Biochemist: The target is adenylate kinase from Alphaproteobacteria, and the binder is an 83-residue minibinder.

Target sequence: MADELDRILIVGNGGSGKTWLSGRLASRLRLPVIHMDDLRWQPGRYGVARDNQIVAREVAEAGNAEQWLMEGVYGWLARIVVPRATTMIWLDIPEEECIQNVRLRGIQGGGSEQAFEDLLEWVAGYRTRSNTSCFAAHLALYDAFPSSKVRLKSRDEITSYLGRLPE

Starting binder sequence: SRQELFDRAFEVFLIVMAAQGQDGKDFQAFLASELAANPGLSIREFLVEIFLGLLKNDDDDEFKDKKYRKKAEKEVDKAIAAS

In silico complex, binder last:
């Protein structure tokens, strides 16, 4: 039981609840949290990419720890730590629900209207985009994952999962 | 010989990473897993696919895939020659 929850990888679309679930799991399981977006973008310059090989190395280094919780949309980064992950959680939440979650956050945030609309379009495209952050890429990672895994398809399933964990 | 194949692939990988100013040592588990999943590739072919995956931007279109593949091939070939 404890070894299954030592190194947890959470993947899913923008707006799927990865950050929310990761905070709750990390608190309950006392795991350090890595948010891949914190490594992906230049500090204070969201949307301005860092060198991919530098980000990949930082993810690989973090993945060599014995305990962690990592969450992100990025399949190319998730793939680096899959061999060390003890549990994979895939938040396969309907795009409509993801869009609603993003809209609620954007109403509070303020930023450019164009950047916000671009994000909503990107989130809506989960099943149609063809990069490593798409549905097909997450499905491939999930199907190939050889250890403990769970695919959660709704907010209720996420909440249920969290309620079933010890402590 | 599988261990020998992996040891050689990892050696070349480390040379490519060092040429980019990066320490590649933490990728060992990743490379071992990827090599096991792709048993029919030569070391060159394997490492080209690895570095293609590390260089590609998620936002890039298919026209940039050829650019990244050419760069990966160049760097891998340089590292093999240097090893």
């Amino acid at each position: 039981m404890a070894d299954e929850l030592d190194r947890i990888l959470i993947v899913g679309n923008g707006g799927s609840g990865k950050t929310w679930l990761s905070g709750r799991l990390a608190s309950r399981l006392r795991l350090p949290v890595i948010h891949m977006d914190d490594l992906r973008w230049q500090p204070g310059r969201y949307g301005v990419a860092r060198d991919n090989q530098i980000v990949a190395r930082e993810v690989a280094e973090a993945g060599n720890a014995e305990q962690w919780l990592m969450e992100g949309v990025y399949g190319w980064l998730a793939r680096i730590v899959v061999p060390r992950a003890t549990t994979m959680i895939w938040l396969d939440i309907p795009e409509e629900e993801c869009i609603q979650n993003v809209r609620l956050r954007g109403i509070q945030g303020g930023g450019s209207e164009q950047a916000f609309e671009d994000l909503l379009e990107w989130v809506a495209g989960y099943r149609t985009r063809s990069n490593t952050s798409c549905f097909a890429a997450h499905l491939a990672l999930y199907d190939a994952f050889p250890s403990s895994k769970v695919r959660l398809k709704s907010r209720d399933e996420i909440t249920s999962y969290l309620g079933r964990l010890p402590e | 010989s599988r261990q020998e194949l992996f040891d050689r692939a990892f050696e070349v990988f480390l040379i490519v990473m060092a040429a980019q100013g990066q320490d590649g040592k933490d990728f060992q588990a990743f490379l071992a897993s990827e090599l096991a999943a792709n048993p029919g590739l030569s070391i060159r072919e394997f490492l080209v696919e690895i570095f293609l995956g590390l260089l590609k931007n998620d936002d890039d279109d298919e026209f940039k895939d050829k650019k990244y593949r050419k760069k990966a091939e160049k760097e891998v070939d340089k590292a093999i020659a240097a090893s």

Where do they meet?

Structural biologist: On a mostly helical surface spanning the target's N52 to N64 and W76 to R84, plus a loop around its T132. All structures and outcomes here come from a structural model, so they are plausible predictions that no measurement has verified.

Biochemist: Each round edits the parent sequence, the best binder so far. What does D26→N do in helix 2?

Structural biologist: Predicted binding is essentially unchanged, so the parent sequence stays. Like aspartate, asparagine rests against the target's A60, E61 and N64 and hydrogen-bonds to N64. It removes a negative charge near E61 but loses a backbone hydrogen bond to N64, and these effects may cancel.

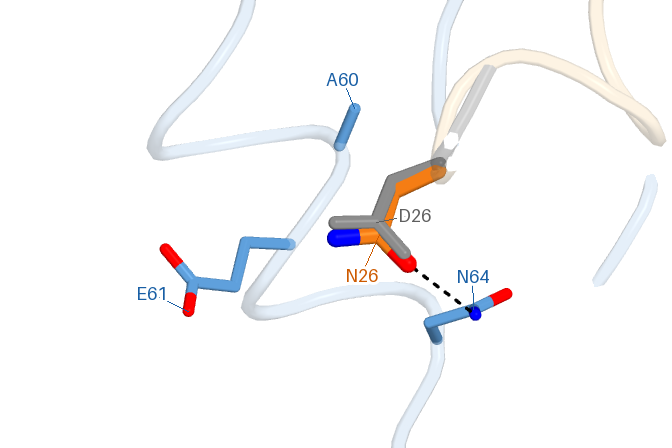
D26→N beside the target's A60, E61 and N64, with the old side chain gray, the new one orange and target residues blue. Throughout, dashed lines are the polar contacts of just the one model drawn; a bond that most other predictions lack is treated as absent in the text.

Biochemist: What about D23→E in a loop, with L54→G in helix 3?

Structural biologist: The calculation strongly disfavors the pair. D23 only grazes the target's R57, and L54 brushes its Q53, A56 and I80, among others. The variant cannot be placed reliably. Glycine may destabilize helix 3, but neither edit is tested alone.

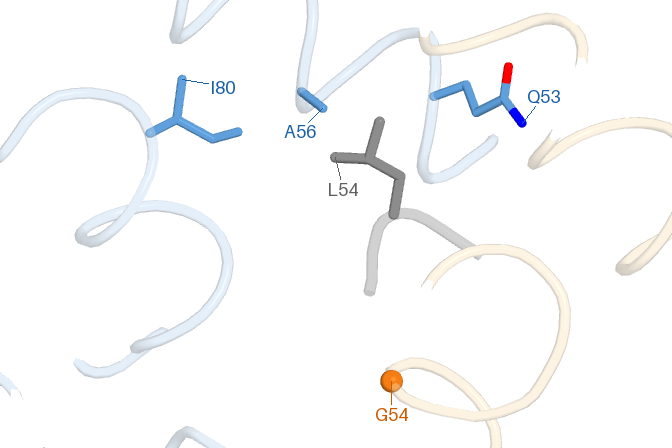
L54→G, overlaid on the parent's pose, near the target's Q53, A56 and I80.

Biochemist: And F27→E in helix 2?

Structural biologist: It is predicted to bind far worse. The ring of F27 lies against the target's A56, R57, A60 and I80, and with glutamate no dependable binding mode emerges. Burying a charge on this largely nonpolar patch is probably costly.

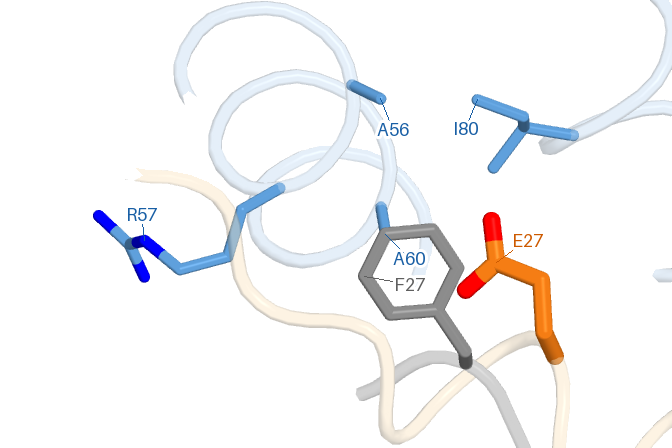
F27→E, overlaid on the parent's pose, with the target's A56, R57, A60 and I80.

Biochemist: How does A29→P fare in the same helix?

Structural biologist: The modelled interface improves, and P29 enters the parent sequence. Both residues touch the target's R84, so the contacts don't explain the gain. Proline may hold the local backbone in a useful shape.

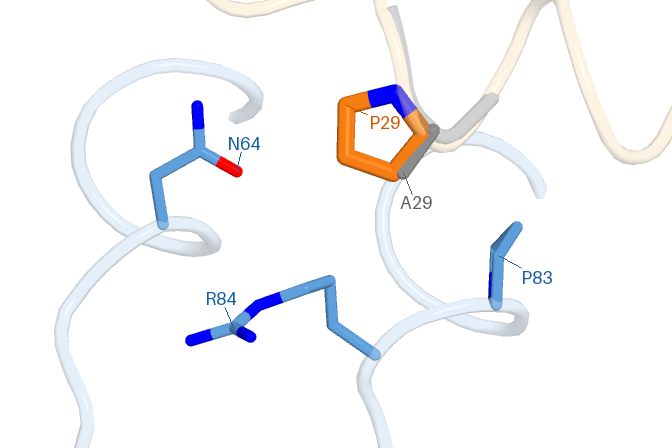
A29→P near the target's N64, P83 and R84.

Biochemist: Further along that helix, what does E34→L do?

Structural biologist: Predicted binding is sharply reduced. E34 forms a salt bridge with the target's R79, whereas uncharged leucine finds no lasting partner. Elsewhere, the binder's Q20 and Q22 lose contacts with the target's Q53, and the binder's D58 loses a hydrogen bond to the target's T132 backbone.

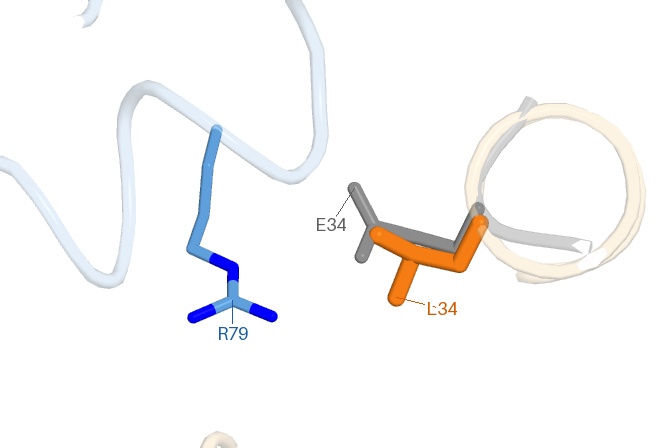
E34→L beside the target's R79.

Biochemist: Suppose P29→Y comes with E34→D?

Structural biologist: The modelled interface deteriorates greatly. Tyrosine still touches the target's R84 and also reaches its N64, while aspartate keeps the salt bridge to its R79. The contacts give no clear cause, and either edit could be responsible.

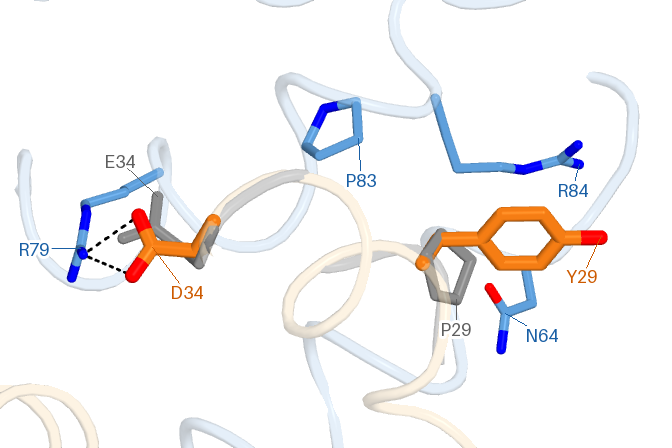
P29→Y and E34→D with the target's N64, R79, P83 and R84.

Biochemist: And P29→Q alone?

Structural biologist: That is predicted to be very harmful. Glutamine keeps the contact with the target's R84, though the binder's Q22 leaves the target's Q53. This fits the idea that proline contributes through backbone shape.

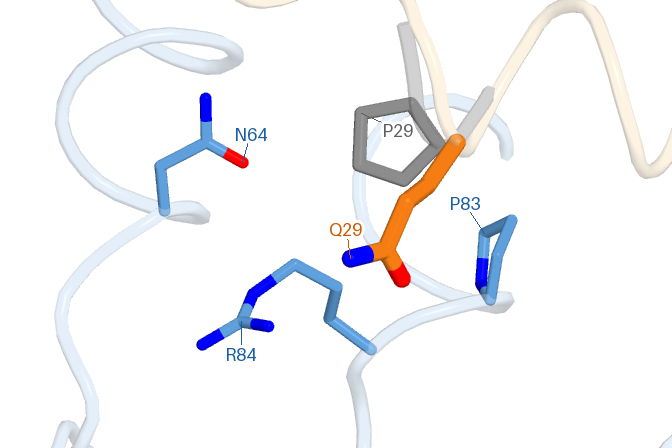
P29→Q near the target's N64, P83 and R84.

Biochemist: What happens with F27→M and F30→M, both in helix 2?

Structural biologist: Predicted binding falls steeply. In the parent sequence, F30 lies against the target's R79 and I80, sharing I80 with the binder's F27. The variant has no trustworthy placement, suggesting that flexible hydrophobic chains cannot replace both rings at once.

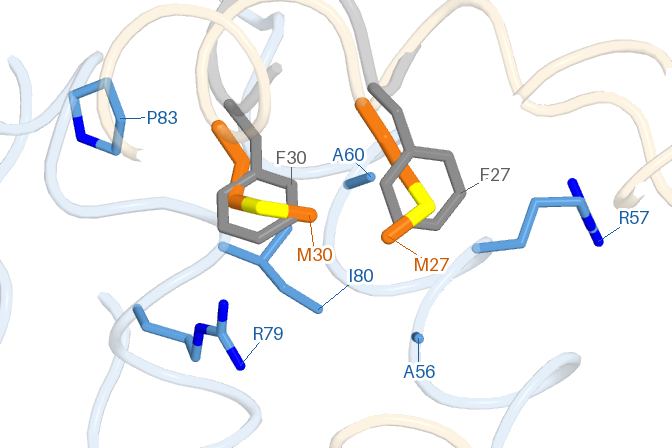
F27→M and F30→M with the target's A56, R57, A60, R79, I80 and P83.

Biochemist: How about F30→I with L54→F?

Structural biologist: The pair is heavily disfavored by the calculation. Isoleucine keeps the target's I80 but trades its R79 for P83. The binder's F54 also settles against I80, replacing leucine's light contacts, and the binder shifts position. Crowding is possible, but the edits' effects cannot be separated.

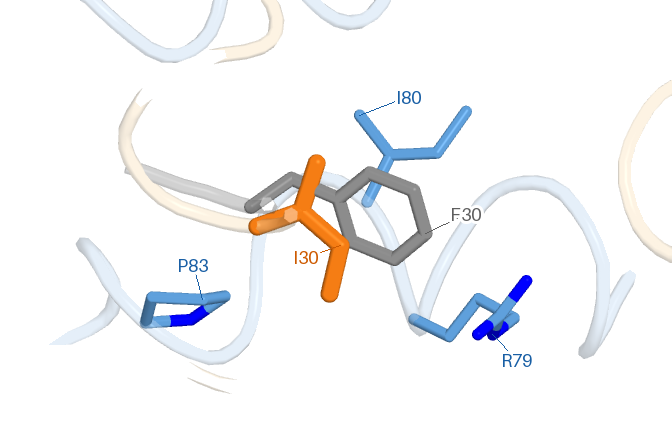
F30→I beside the target's R79, I80 and P83.

Biochemist: In the loop after helix 3, what does D58→N do?

Structural biologist: The variant is predicted to bind much worse. D58 hydrogen-bonds to the target's N131, T132 and S133, while asparagine loses that network and merely skims its R40. The loop's hydroxyl and backbone groups probably prefer a charged acceptor.

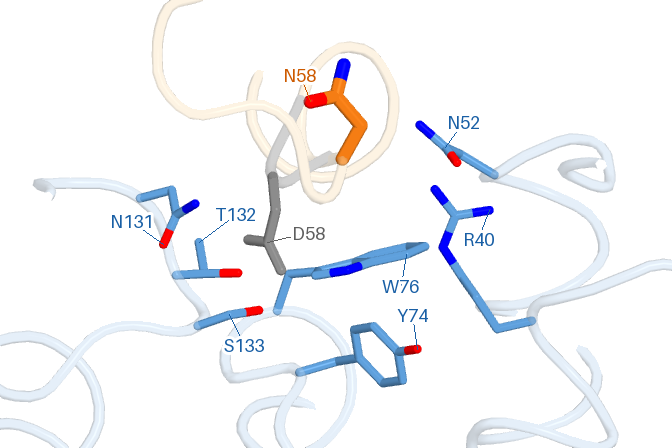
D58→N with target residues including R40, N131, T132 and S133.

Biochemist: And D58→Y?

Structural biologist: The modelled interface deteriorates severely. Tyrosine leans on the target's W76 and T132 but makes none of aspartate's hydrogen bonds, and the binder's Q22 loses the target's Q53 and I54. Bulk apparently cannot replace the polar network.

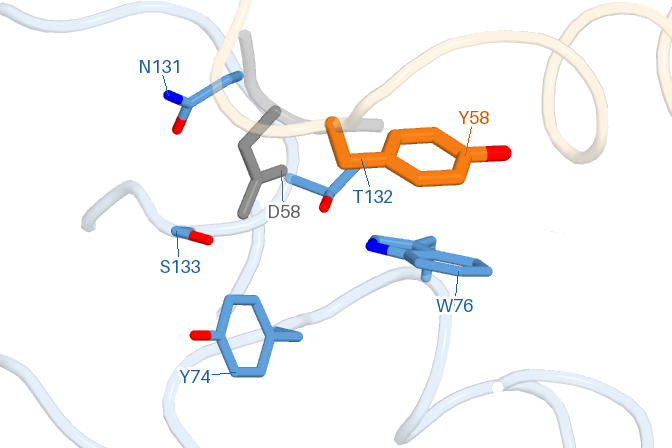
D58→Y among the target's Y74, W76, N131, T132 and S133.

Biochemist: What comes of F27→K with F30→W?

Structural biologist: Together they are predicted to be highly harmful, and the binder's position becomes uncertain. Where the phenylalanines cover the target's I80, lysine would bring charge and tryptophan extra bulk. Either might spoil the fit.

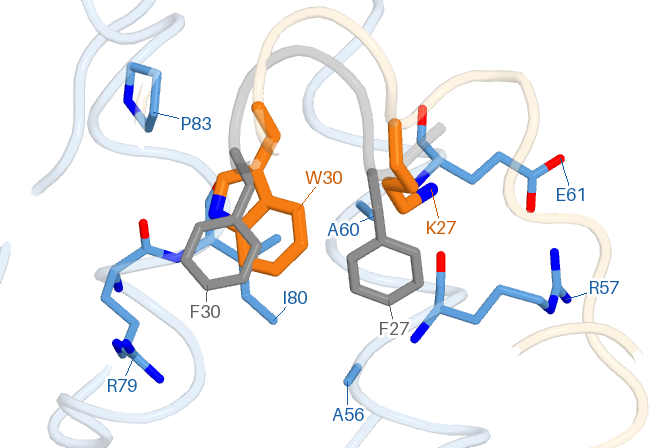
F27→K and F30→W, overlaid on the parent's pose, with target residues including A56, A60, R79 and I80.

Biochemist: What about P29→E?

Structural biologist: Predicted binding is reduced. Glutamate adds a salt bridge to the target's R84, but the binder's Q22 loses the target's Q53, and D58 its hydrogen bond to the target's T132 backbone. The setback is smaller than with glutamine, so the charge may partly offset losing proline.

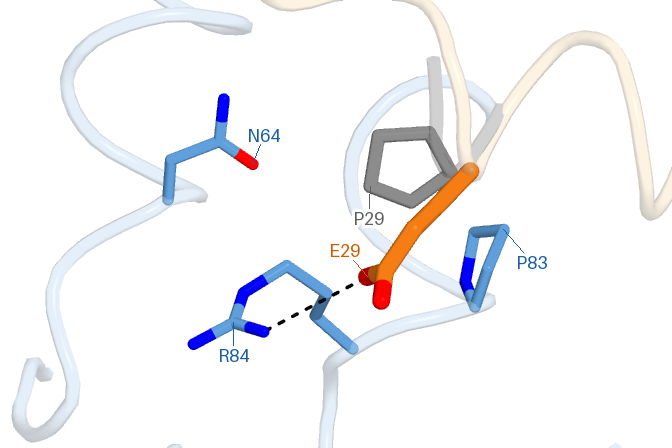
P29→E near the target's N64, P83 and R84.

Biochemist: And D26→R with the loop edit D60→N?

Structural biologist: The calculation strongly disfavors them. Arginine might seem to complement the target's E61, and the binder's D60 has no persistent target contact to lose, yet no reliable complex emerges. The cause remains unclear.

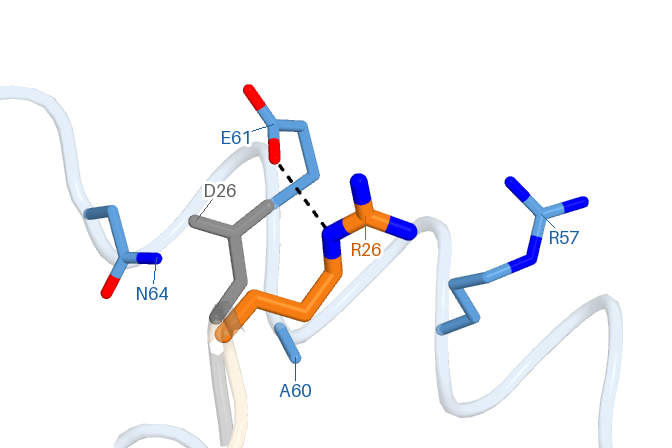
D26→R beside the target's R57, A60, E61 and N64.

Biochemist: How does D26→P compare?

Structural biologist: It is predicted to be harmless, and the parent sequence stays. Proline keeps the contacts with the target's A60 and E61 and the backbone hydrogen bond to its N64, but gives up the side-chain bond. A new hydrogen bond from the binder's Q22 to the target's R57 may compensate.

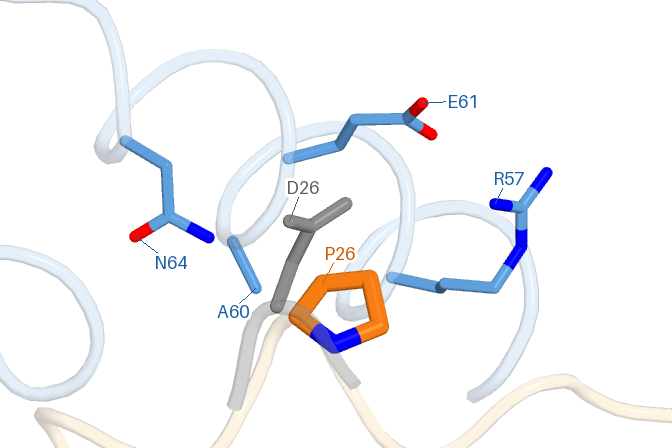
D26→P beside the target's R57, A60, E61 and N64.

Biochemist: What about D26→A, with D65→I in helix 4?

Structural biologist: Predicted binding is improved, and both join the parent sequence. Alanine keeps the backbone hydrogen bond to the target's N64 without putting charge near its E61. The binder's Q22 gains a hydrogen bond to the target's R57, while D58 trades a backbone bond to the target's N131 for contact with T132. Neither D65 nor I65 steadily touches the target, but an effect on the fold is possible, so the credit belongs to the pair.

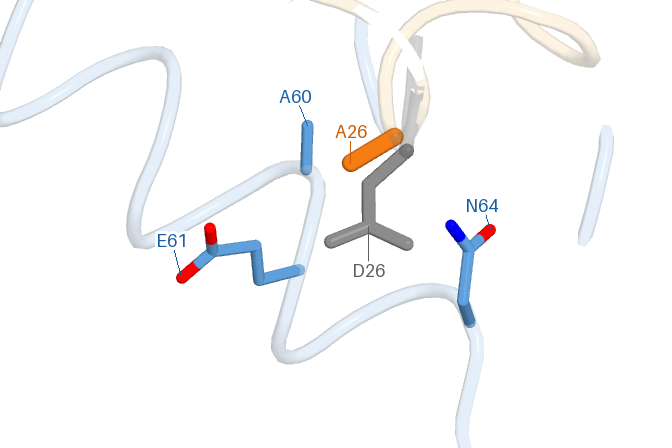
D26→A beside the target's A60, E61 and N64.

Biochemist: What does N57→G do in the loop after helix 3?

Structural biologist: It is favored by the calculation and carried forward. Glycine makes only glancing contacts and loses asparagine's hydrogen bond to the target's N52. The binder's K56 and Q20 also lose hydrogen bonds, but its D58 now rests against the target's W76. Glycine's flexibility may let the loop seat better.

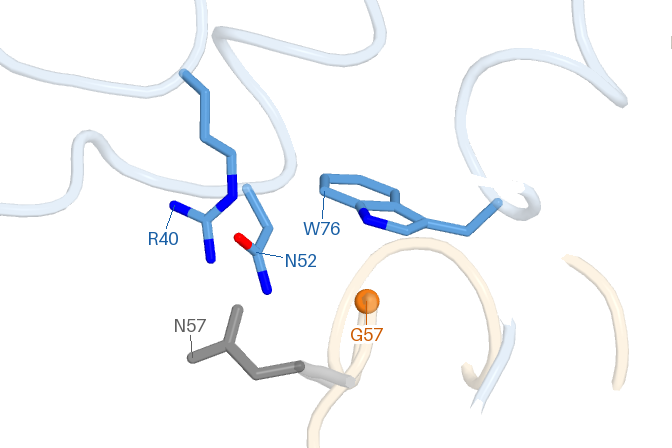
N57→G near the target's R40, N52 and W76.

Biochemist: And a round pairing Q20→N, in helix 1, with A26→I?

Structural biologist: That variant is predicted to bind worse. The shorter N20 loses glutamine's contact with the target's Q53, while I26 keeps alanine's contacts and adds the target's R57. Lost reach or added bulk could be responsible.

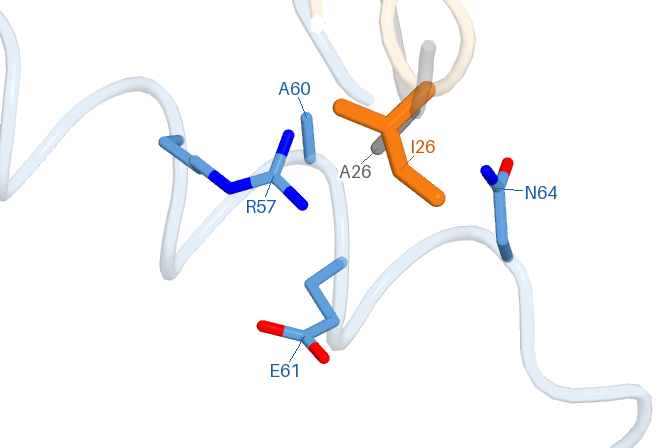
A26→I beside the target's R57, A60, E61 and N64.

Biochemist: Which design ranks highest overall?

Structural biologist: The one carrying D26→A, A29→P, N57→G and D65→I. It is predicted to bind far better than the start, with a confidently modelled interface.

Final binder sequence: SRQELFDRAFEVFLIVMAAQGQDGKAFQPFLASELAANPGLSIREFLVEIFLGLLKGDDDDEFKIKKYRKKAEKEVDKAIAAS

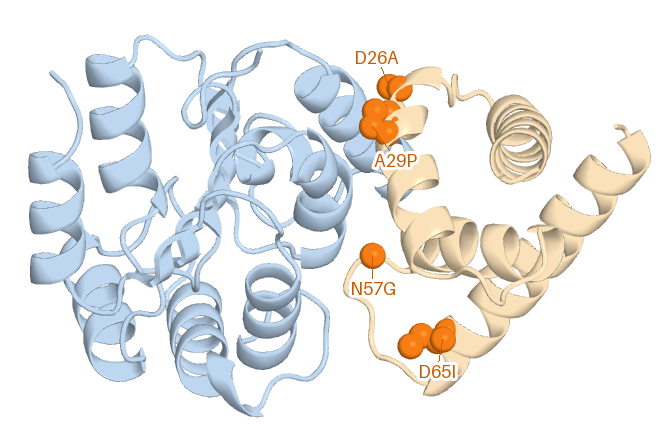
The final complex, with the target pale blue, the binder pale orange and side chains that differ from the start as orange spheres.

Biochemist: So what does this target want from a binder?

Structural biologist: The predictions favor phenylalanines at binder positions 27 and 30 over the patch around the target's I80, though F30 is only changed in pairs. They also favor acidic anchors: E34 for the target's R79, and D58 for its N131 to S133 loop. Proline at binder position 29 and glycine at 57 are preferred, probably for backbone shape. Position 26 accepts several compact residues, with alanine ranking best alongside I65.

The predictions argue against putting charge at binder position 27, removing either anchor's charge or replacing P29. Less certainly, because the evidence comes from paired edits, they discourage bulk at 26, shortening Q20 and changing L54.